# Shaping a minibinder against a Chloroflexota thioredoxin domain-containing protein

The binder covers a largely nonpolar surface, edged by polar and charged side chains, on a thioredoxin domain-containing protein from Chloroflexota. It is 84 residues long and meets this target mainly through its second and third helices. Every complex described here is a computed model, and every binding outcome is a prediction rather than a measurement.

Target sequence: MGIKSKTDLYLPEFNFQNQNGVYISDSDFSSKLVLVTFMYTNCKTECPAALNELKNFEKIRNEYNDELNIIIFSIDPVNDTQLQVKNLLNKYELNNSLDYLIADKYDLKVIWEHFYVPVAYVQSKSLKDNLILHSIPAYLISNQNKFTLIYTEFDIDSIKVDIKNILN

Starting binder: GLTIEEIREKLAEFARRLAEKGTPLSRFLLFYVRAIKAALEDEAVGEYMMIVVEGLRRPARDDPLAREVIDYLERAGRELIARQ

Backbone model:
């Protein structure tokens, strides 16, 4: 079960390109339930596991007649190019199933801070991988109904239960 | 300087206080504090502390407990890095 937020952890304003170069904004989801999470293309351990689990969301999304959308915000804007993200998503057959959002680091930093995701560019890539891979957080957000469920770790089983309870 | 045992005890104290507060920021800080505590023997833990400080200082600035946690992590992180 996700933790219910009492305050303004709603989907913030953004207008970023996805893996296909299409601009996606917060307003595209104003009447939708949105699963938000965070990844980068050079993530070697926890991101592949989460991507495999997101294929299960495609089945769940179909059961809810597209009322559920999935957004991934990049945490490595330097290395997450549109091509690299597209190649990653195609490997997991997710390129048409979600929006992986790419922007420059200044725009993304606003998002990271909003969702309490600590990101810093240090000189050690291995340290960055180690620190990020302790957790892939997730948020289940309805701006229309003004609630957010928080998952400090990507727990697909808890997320699925909560989606079912929200969407019936 | 701070010993690993002193840091462990302080992080355990922070974990209890963050769990009691229950706000979203407190829940994320609790997760990171627990992860840091579990990794205190890892030579990279000081750098992890500094990444948490860098990423969460601004979100924490109007929350006294969160600021206290961030300030401590900054002190401990800098001391551990300096010992390398």
């Amino acid at each position: 079960m996700g933790i219910k937020s009492k305050t303004d952890l709603y989907l913030p304003e953004f207008n970023f390109q996805n893996q296909n170069g299409v601009y996606i904004s917060d307003s595209d989801f104003s009447s939708k339930l949105v699963l938000v999470t965070f990844m980068y293309t050079n993530c070697k351990t926890e991101c592949p596991a989460a991507l495999n689990e997101l294929k299960n969301f495609e089945k769940i999304r179909n059961e809810y007649n597209d009322e559920l959308n999935i957004i991934i915000f990049s945490i490595d804007p330097v290395n997450d190019t549109q091509l690299q993200v597209k190649n990653l998503l195609n490997k997991y057959e997710l390129n048409n199933s979600l929006d992986y959002l790419i922007a420059d680091k200044y725009d993304l930093k606003v998002i990271w801070e909003h969702f309490y995701v600590p990101v810093a560019y240090v000189q050690s890539k291995s340290l960055k991988d180690n620190l990020i891979l302790h957790s892939i957080p997730a948020y289940l957000i309805s701006n229309q109904n003004k609630f957010t469920l928080i998952y400090t770790e990507f727990d697909i089983d808890s997320i699925k239960v909560d989606i079912k309870n929200i969407l019936n | 300087g701070l010993t690993i045992e002193e840091i462990r005890e302080k992080l355990a104290e922070f974990a209890r206080r963050l769990a009691e507060k229950g706000t979203p920021l407190s829940r994320f800080l609790l997760f990171y504090v627990r992860a840091i505590k579990a990794a205190l023997e890892d030579e990279a833990v000081g750098e992890y502390m500094m990444i948490v400080v860098e990423g969460l200082r601004r979100p924490a600035r109007d929350d006294p407990l969160a600021r206290e946690v961030i300030d401590y992590l900054e002190r401990a992180g800098r001391e551990l890095i300096a010992r390398q």

Each trial mutates the parent sequence, meaning the best design so far. Residues numbered from 20 to 59 below belong to the binder, and all others to the target.

## The aromatic face of helix 2 and its neighbours

Q: Binder Phe31 rests on target His134, Ser135, Thr152 and Glu153. Tyr32 hydrogen-bonds to the Tyr116 backbone and touches Pro118, while Glu54 touches Ala120. What would you expect from Phe31Leu/Tyr32Ile/Glu54Gln?

A: Expect much weaker binding, probably. The variant has no reliable modelled placement, so its contacts are unknown. Removing two neighbouring rings and a hydrogen bond is a plausible cause.

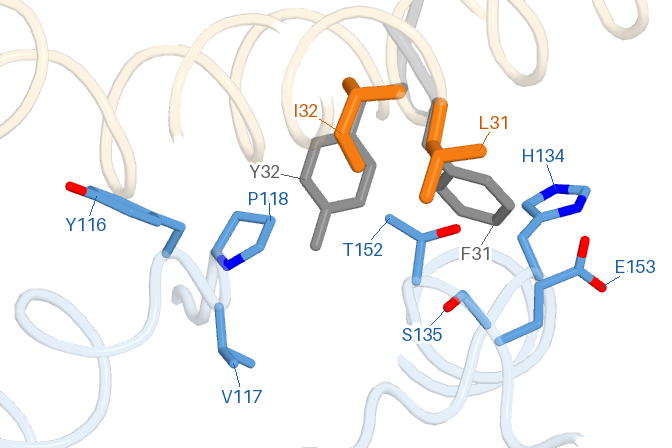
Phe31Leu/Tyr32Ile is laid onto the parent's pose, with old side chains gray, new ones orange and target residues, including Tyr116, Pro118 and Thr152, blue. Dashes in these pictures mark polar contacts in a single prediction; some don't hold up in repeat predictions, and the text doesn't count them.

Q: Binder Arg58 forms a salt bridge with target Glu113. If we change it along with Phe31 by Thr152 and Glu54 by Ala120, making Phe31Gln/Glu54Lys/Arg58Gln, do we lose affinity?

A: Yes, predicted affinity falls. Gln31 hydrogen-bonds to Ser135 and the Thr152 backbone, but Lys54 only grazes Glu113 and Gln58 makes no lasting contact. The new bonds may not repay the lost ring and salt bridge.

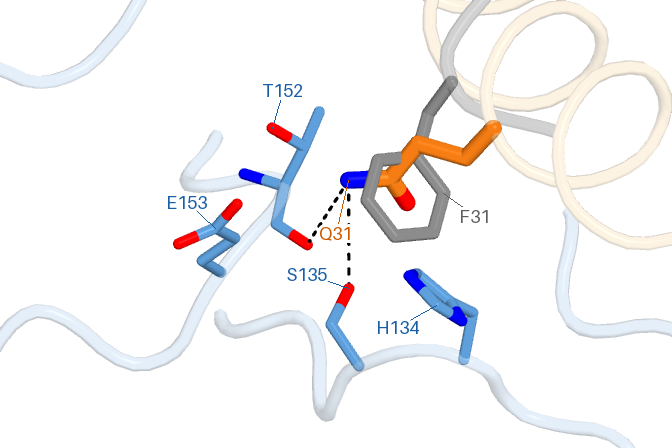
Phe31Gln is shown with target His134, Ser135, Thr152 and Glu153.

Q: Binder Tyr48 touches target Leu131, Leu56 touches Tyr116, and Phe31 covers the Ser135 patch. Is Phe31Arg/Tyr48His/Leu56Phe worth synthesizing for tighter binding?

A: No, it is predicted to bind worse. Arg31 hydrogen-bonds to Ser135 and the Thr152 backbone and pairs with Glu153. His48 meets Leu127 and Leu133, and Phe56 meets Tyr116 and Pro118. Although Pro24 leaves target Ser5, these contacts do not readily explain the decline.

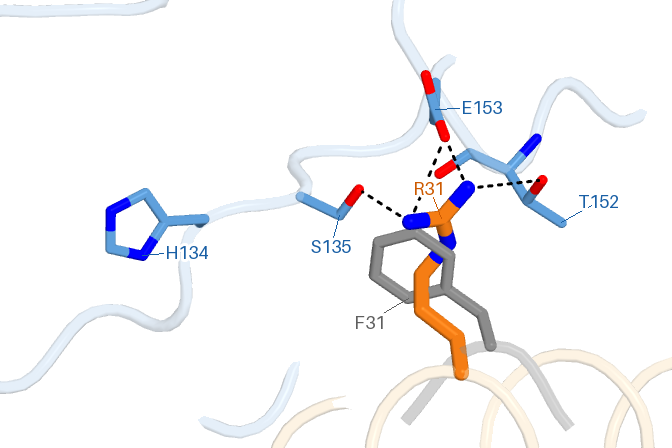
Phe31Arg is shown with target Ser135, Thr152 and Glu153.

Q: Tyr32Asn/Glu54Gln replaces the binder residues that meet target Tyr116, Pro118 and Ala120. Would I regret ordering it?

A: Probably; predicted binding gets much worse, and no dependable pose emerges. Asparagine may be too short to do the tyrosine's job, though Glu54Gln could contribute.

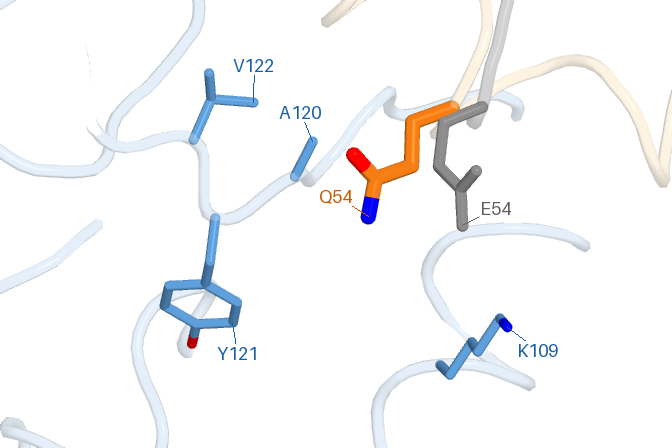
Glu54Gln is shown with target Lys109, Ala120, Tyr121 and Val122.

Q: Phe31Leu/Tyr32Asn removes the rings lying on target Thr152 and Pro118. Does it bind worse than the parent sequence?

A: Yes, it is predicted to be worse. Leu31 keeps only Thr152, and Asn32 brushes Pro118 without the backbone hydrogen bond. The smaller side chains seem to leave this surface poorly covered.

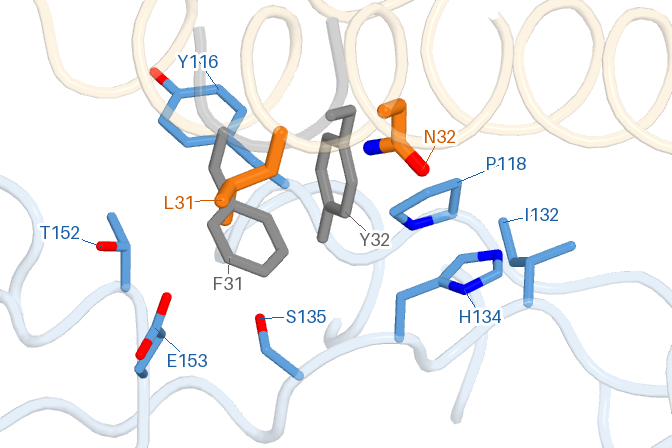
Phe31Leu/Tyr32Asn is shown with target Tyr116, Pro118, Ser135 and Thr152.

Q: Binder Phe28 sits among target Tyr116, Pro137, Tyr139, Ile150 and Thr152, while Ile51 rests on Ala120 and Val122. What would you expect from Phe28Leu/Ile51Leu?

A: Expect weaker binding, likely. The pose is too uncertain to assign contacts. Both mutations preserve hydrophobic character, which suggests that shape matters at one or both sites.

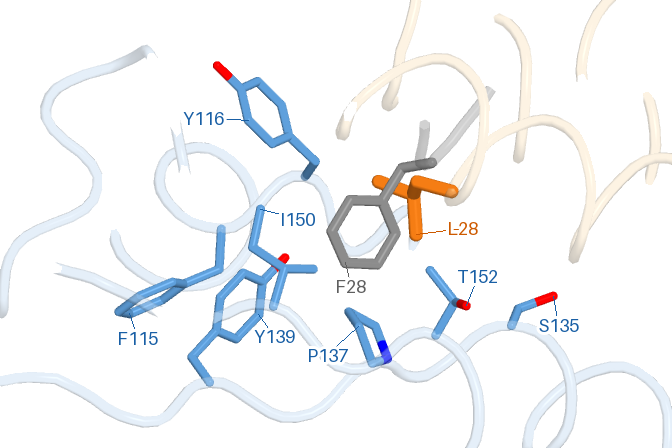
Phe28Leu is shown with target Tyr116, Pro137, Tyr139 and Ile150.

Q: Binder Pro24 touches target Ser5, Tyr116 and Ile150, beside the pocket holding Phe28. If we make Pro24Phe/Phe28Tyr, do we lose affinity?

A: Yes, predicted affinity falls sharply, with no trustworthy placement. Enlarging both residues might crowd the area around Tyr116, but their effects cannot be separated.

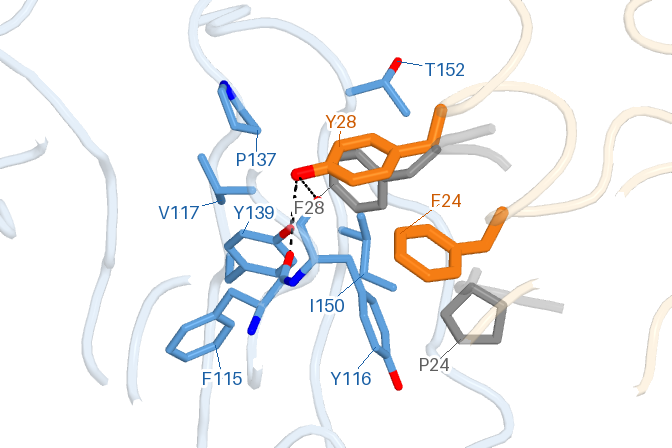
Pro24Phe/Phe28Tyr is shown with target Tyr116, Tyr139 and Ile150.

Q: Binder Ala44 grazes target Leu127, Tyr48 touches Leu131, and Tyr32 bonds to the Tyr116 backbone. Is Tyr32Arg/Ala44Glu/Tyr48Leu worth synthesizing?

A: No, it is predicted to bind far worse. There is no reliable pose to explain why, although losing Tyr32 is again a suspect.

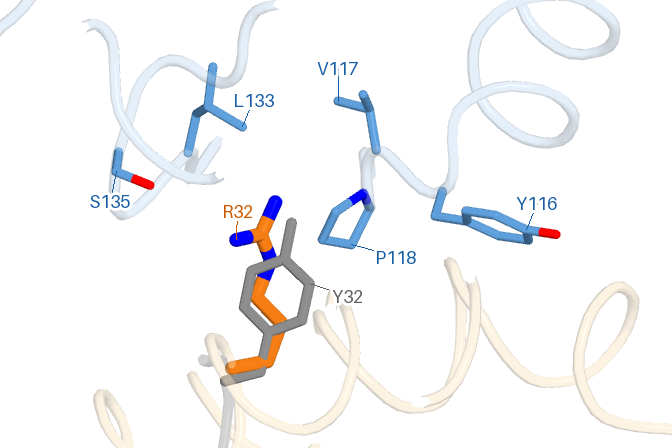
Tyr32Arg is shown with target Tyr116, Pro118 and Leu133.

Q: Binder Phe31 lies against target His134, Ser135, Thr152 and Glu153, while Ala35, a turn away, has no stable contact. Would I regret ordering Phe31His/Ala35Leu?

A: No, it improves predicted binding, and both mutations enter the parent sequence. His31 hydrogen-bonds to Ser135 while staying against Thr152 and Glu153. Leu35 skims Ser135, and Pro24 gains target Thr7. Histidine may suit this polar patch by combining a flat ring with hydrogen bonding, though Leu35 may share the credit.

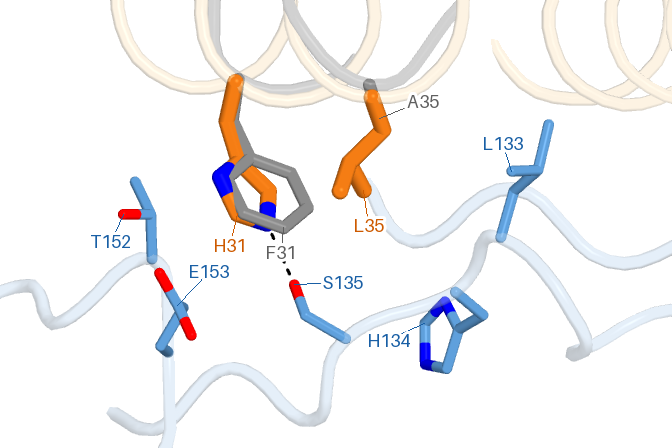
Phe31His/Ala35Leu is shown with target Leu133, Ser135, Thr152 and Glu153.

## Helix 3 and the edges of the interface

Q: Binder Tyr48 now rests on target Ile132. Gly55 lightly touches Glu113, Pro118 and Val119, and Arg58 pairs with Glu113. Is Tyr48Asp/Gly55His/Arg58Lys worse than the parent sequence?

A: Yes, its computed binding is worse. His55 reaches Lys109, Pro118 and Val119, bonding to the Val119 backbone, but Asp48 only brushes Leu131 and Ile132, and Lys58 loses the salt bridge. Those losses apparently outweigh the gains, which include a salt bridge from Glu54 to target Lys109.

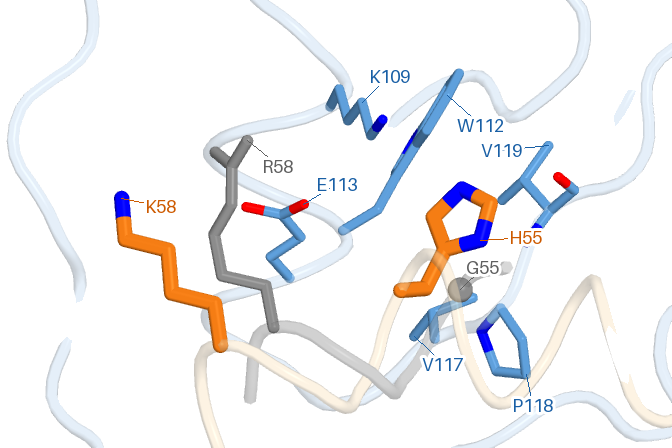
Gly55His/Arg58Lys is shown with target Lys109, Glu113, Pro118 and Val119.

Q: Binder Arg27 touches target Ile3, and Tyr48 touches Ile132. What would you expect from Arg27Ile/Tyr48Glu?

A: Expect much stronger binding, probably, and both mutations are carried forward. Ile27 nestles against target Ile3, Ser5 and Ile150, while Glu48 lies along Leu131 and Ile132 and hydrogen-bonds to the latter's backbone. Binder Lys21 and Gly22 gain backbone hydrogen bonds with target Lys6. A branched hydrophobic residue may help settle the target's N-terminal segment, and glutamate reaches farther than aspartate, but neither mutation is tested alone.

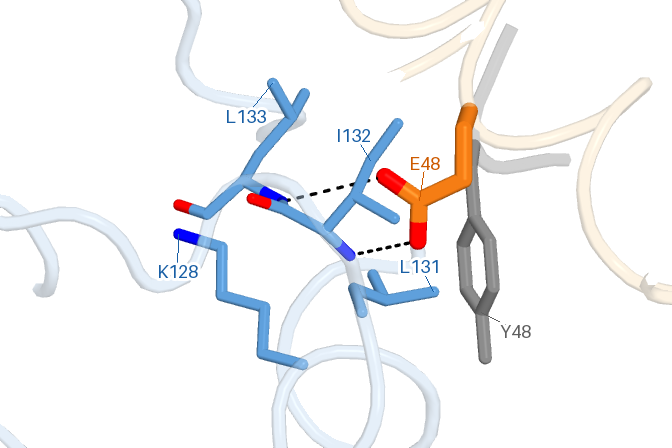
Tyr48Glu is shown with target Lys128, Leu131, Ile132 and Leu133.

Q: Binder Leu35 and Glu48 now both touch target Ile132, and Tyr32 still holds Tyr116 and Pro118. If we make Tyr32Met/Leu35Phe/Glu48Ile, do we lose affinity?

A: Yes, predicted affinity drops steeply. Met32 scarcely reaches Pro118, Phe35 meets His134, and Ile48 has no lasting partner. Losing two hydrogen bonds from side chains to the target's backbone is a likely part of the cost.

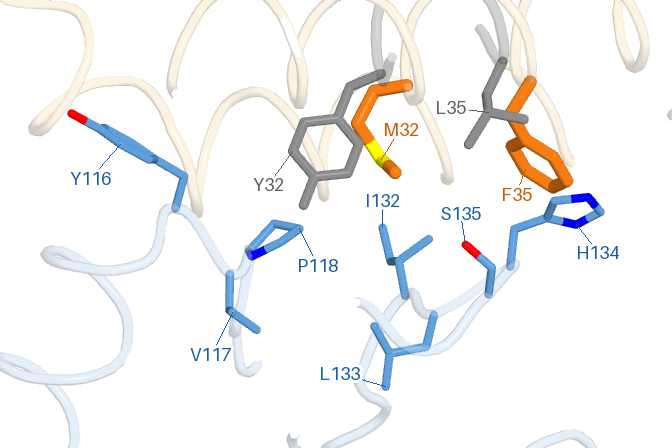
Tyr32Met/Leu35Phe is shown with target Tyr116, Pro118, Ile132 and His134.

Q: Binder Leu30, Ala44 and Glu47 make no consistent target contact in the parent sequence. Is Leu30Arg/Ala44Asp/Glu47Tyr worth synthesizing?

A: Yes, likely worth it: predicted binding improves, and all three mutations are kept. Asp44, in the loop before helix 3, hydrogen-bonds to Ser124 and Ser126 and touches Leu127. Tyr47 covers Val122 and Ser124, while Arg30 stays out of contact. Ile36 and Glu48 gain Leu133, though Glu48 leaves Ile132. The benefit plausibly comes from matching this target loop's hydroxyls with a carboxylate and its valine with a ring.

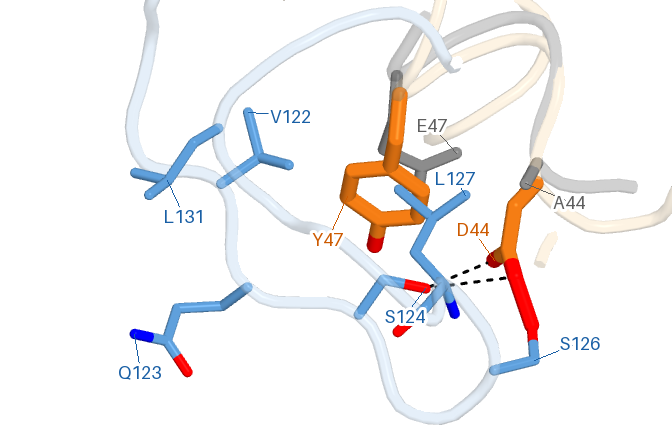
Ala44Asp/Glu47Tyr is shown with target Val122, Ser124, Ser126 and Leu127.

Q: Binder Gly22 shares a backbone hydrogen bond with target Lys6. Ile51 covers Pro118, Ala120 and Val122, and Pro59 touches Glu113 and Tyr116. Would I regret ordering Gly22Gln/Ile51Met/Pro59Tyr?

A: Probably; modelled binding gets far worse. Gln22 still bonds to Lys6, though no longer backbone to backbone. Met51 shifts to Val122, Asn130 and Leu133, and Tyr59 bonds to the backbones of Trp112 and Val117. However, Phe28 loses Tyr116, and Pro24 and Ile27 lose Ser5, suggesting that helix 2 sits less snugly.

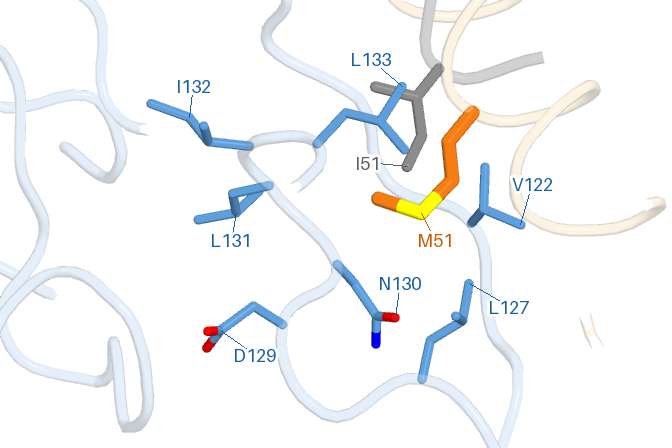
Ile51Met is shown with target Val122, Asn130 and Leu133.

## The surface around target Tyr116

Q: Binder Phe28 fills the pocket between target Tyr116 and Ile150, and Arg58 pairs with Glu113. Is Phe28Lys/Arg58Gly worse than the parent sequence?

A: Yes, it is predicted to be far worse. Lys28 keeps only Tyr116, and Gly58 loses touch with the target. Likely costs are a charge in a mostly nonpolar pocket, the missing salt bridge and a flexible glycine within a helix.

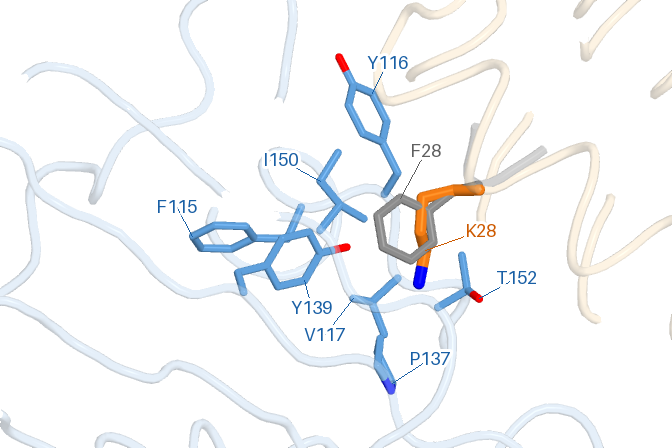
Phe28Lys is shown with target Tyr116, Pro137, Tyr139 and Ile150.

Q: Binder Leu25 leans on target Tyr116, beside Phe28 in its pocket. What would you expect from Leu25Met/Phe28Tyr?

A: Expect weaker binding, likely. Met25 retains Tyr116, and Tyr28 keeps the pocket contacts while hydrogen-bonding to Tyr139 and the Tyr151 backbone. The contacts do not explain the result, though stripping water from the hydroxyl could cost more than its bonds return.

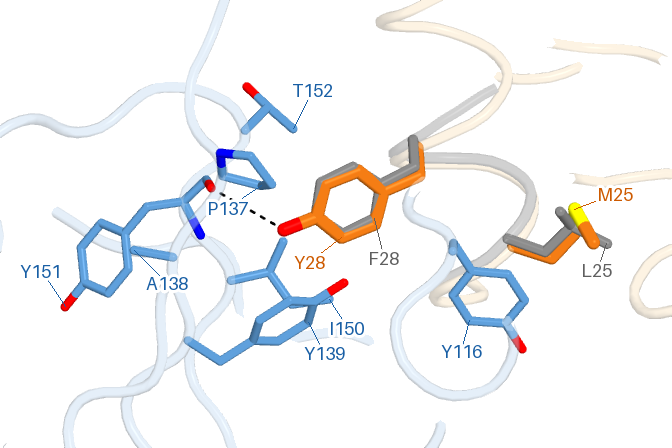
Leu25Met/Phe28Tyr is shown with target Tyr116, Tyr139 and Tyr151.

Q: Binder Phe28 reaches across its pocket to target Tyr139, Ile150 and Thr152, and Ile51 covers Pro118, Ala120 and Val122. If we make Phe28Val/Ile51Tyr, do we lose affinity?

A: No, predicted affinity is roughly kept, and the parent sequence stays unchanged. Val28 touches only Tyr116 and Pro137, and Tyr32 loses its backbone bond. Tyr51, however, adds Val119, Asn130, Ile132 and Leu133 and bonds to the Ala120 backbone. Its broader coverage may offset the losses on helix 2.

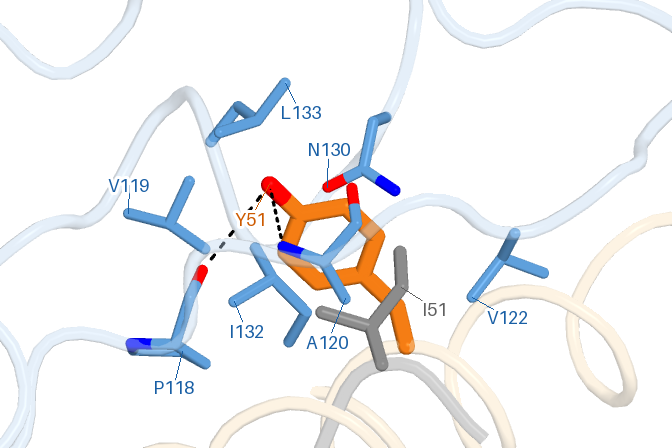
Ile51Tyr is shown with target Pro118, Ala120, Val122 and Leu133.

Q: Binder Leu25 touches target Tyr116, and Leu35 now touches Leu133. Is Leu25Asn/Leu35Tyr worth synthesizing?

A: No, it is predicted to bind much worse. Asn25 hardly meets Tyr116, Tyr35 lies against His134 instead of Leu133, and contacts with target Ser5 and Lys6 are lost. Leucines probably match these nonpolar partners better.

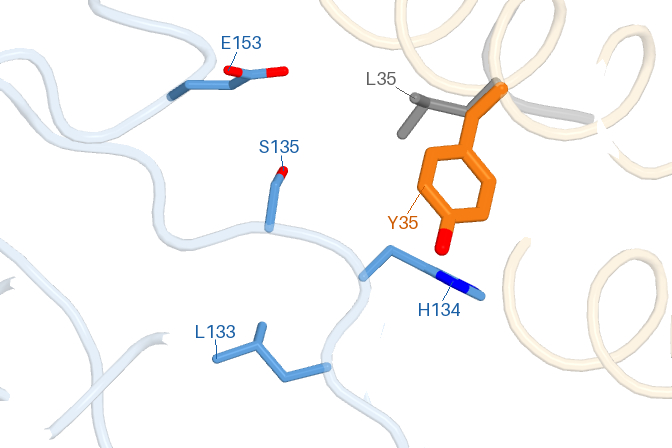
Leu35Tyr is shown with target Leu133, His134, Ser135 and Glu153.

## The whole interface

The best design comes from the Leu30Arg/Ala44Asp/Glu47Tyr trial and also carries Phe31His/Ala35Leu and Arg27Ile/Tyr48Glu. It is predicted to bind far better than the start, with a confidently modelled interface.

Final binder: GLTIEEIREKLAEFARRLAEKGTPLSIFLRHYVRLIKAALEDEDVGYEMMIVVEGLRRPARDDPLAREVIDYLERAGRELIARQ

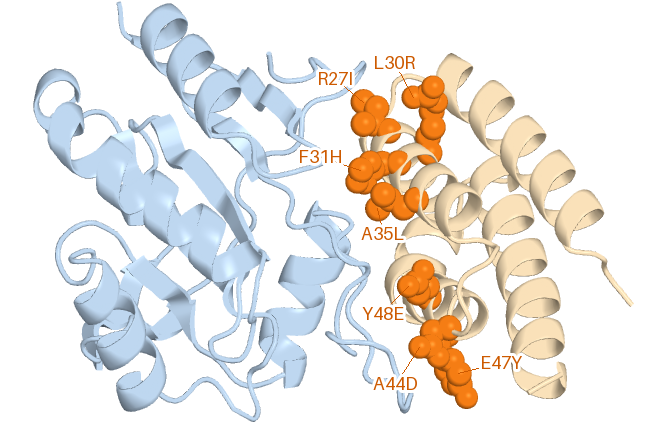
The final complex shows the target in pale blue and the binder in pale orange, with side chains that differ from the start as orange spheres.

The predictions favor a nonpolar centre, with binder Pro24, Leu25, Phe28 and Leu56 around target Tyr116, and Tyr32 bonding to its backbone. Nearby, they favor a branched hydrophobic residue at 27 against target Ile3 and Ile150, leucine at 35 against Leu133, and hydrophobic coverage of Pro118, Ala120 and Val122 from position 51.

At the edges, they favor Gly22 pairing with the backbone of target Lys6, a small polar ring at 31 for Ser135, and aspartate at 44 for Ser124 and Ser126. Tyr47 on target Val122, Glu48 beside Leu127 and Leu133, and Arg58 opposite Glu113 complete the rim.

Because the mutations come in groups, these preferences remain inferences. The predictions argue against replacing Tyr32 or Arg58, placing a charge or hydroxyl at 28, or putting a large ring at 35. Shrinking Phe28 breaks even only alongside tyrosine at 51. They favor adding polar contacts at the edges while preserving the central packing.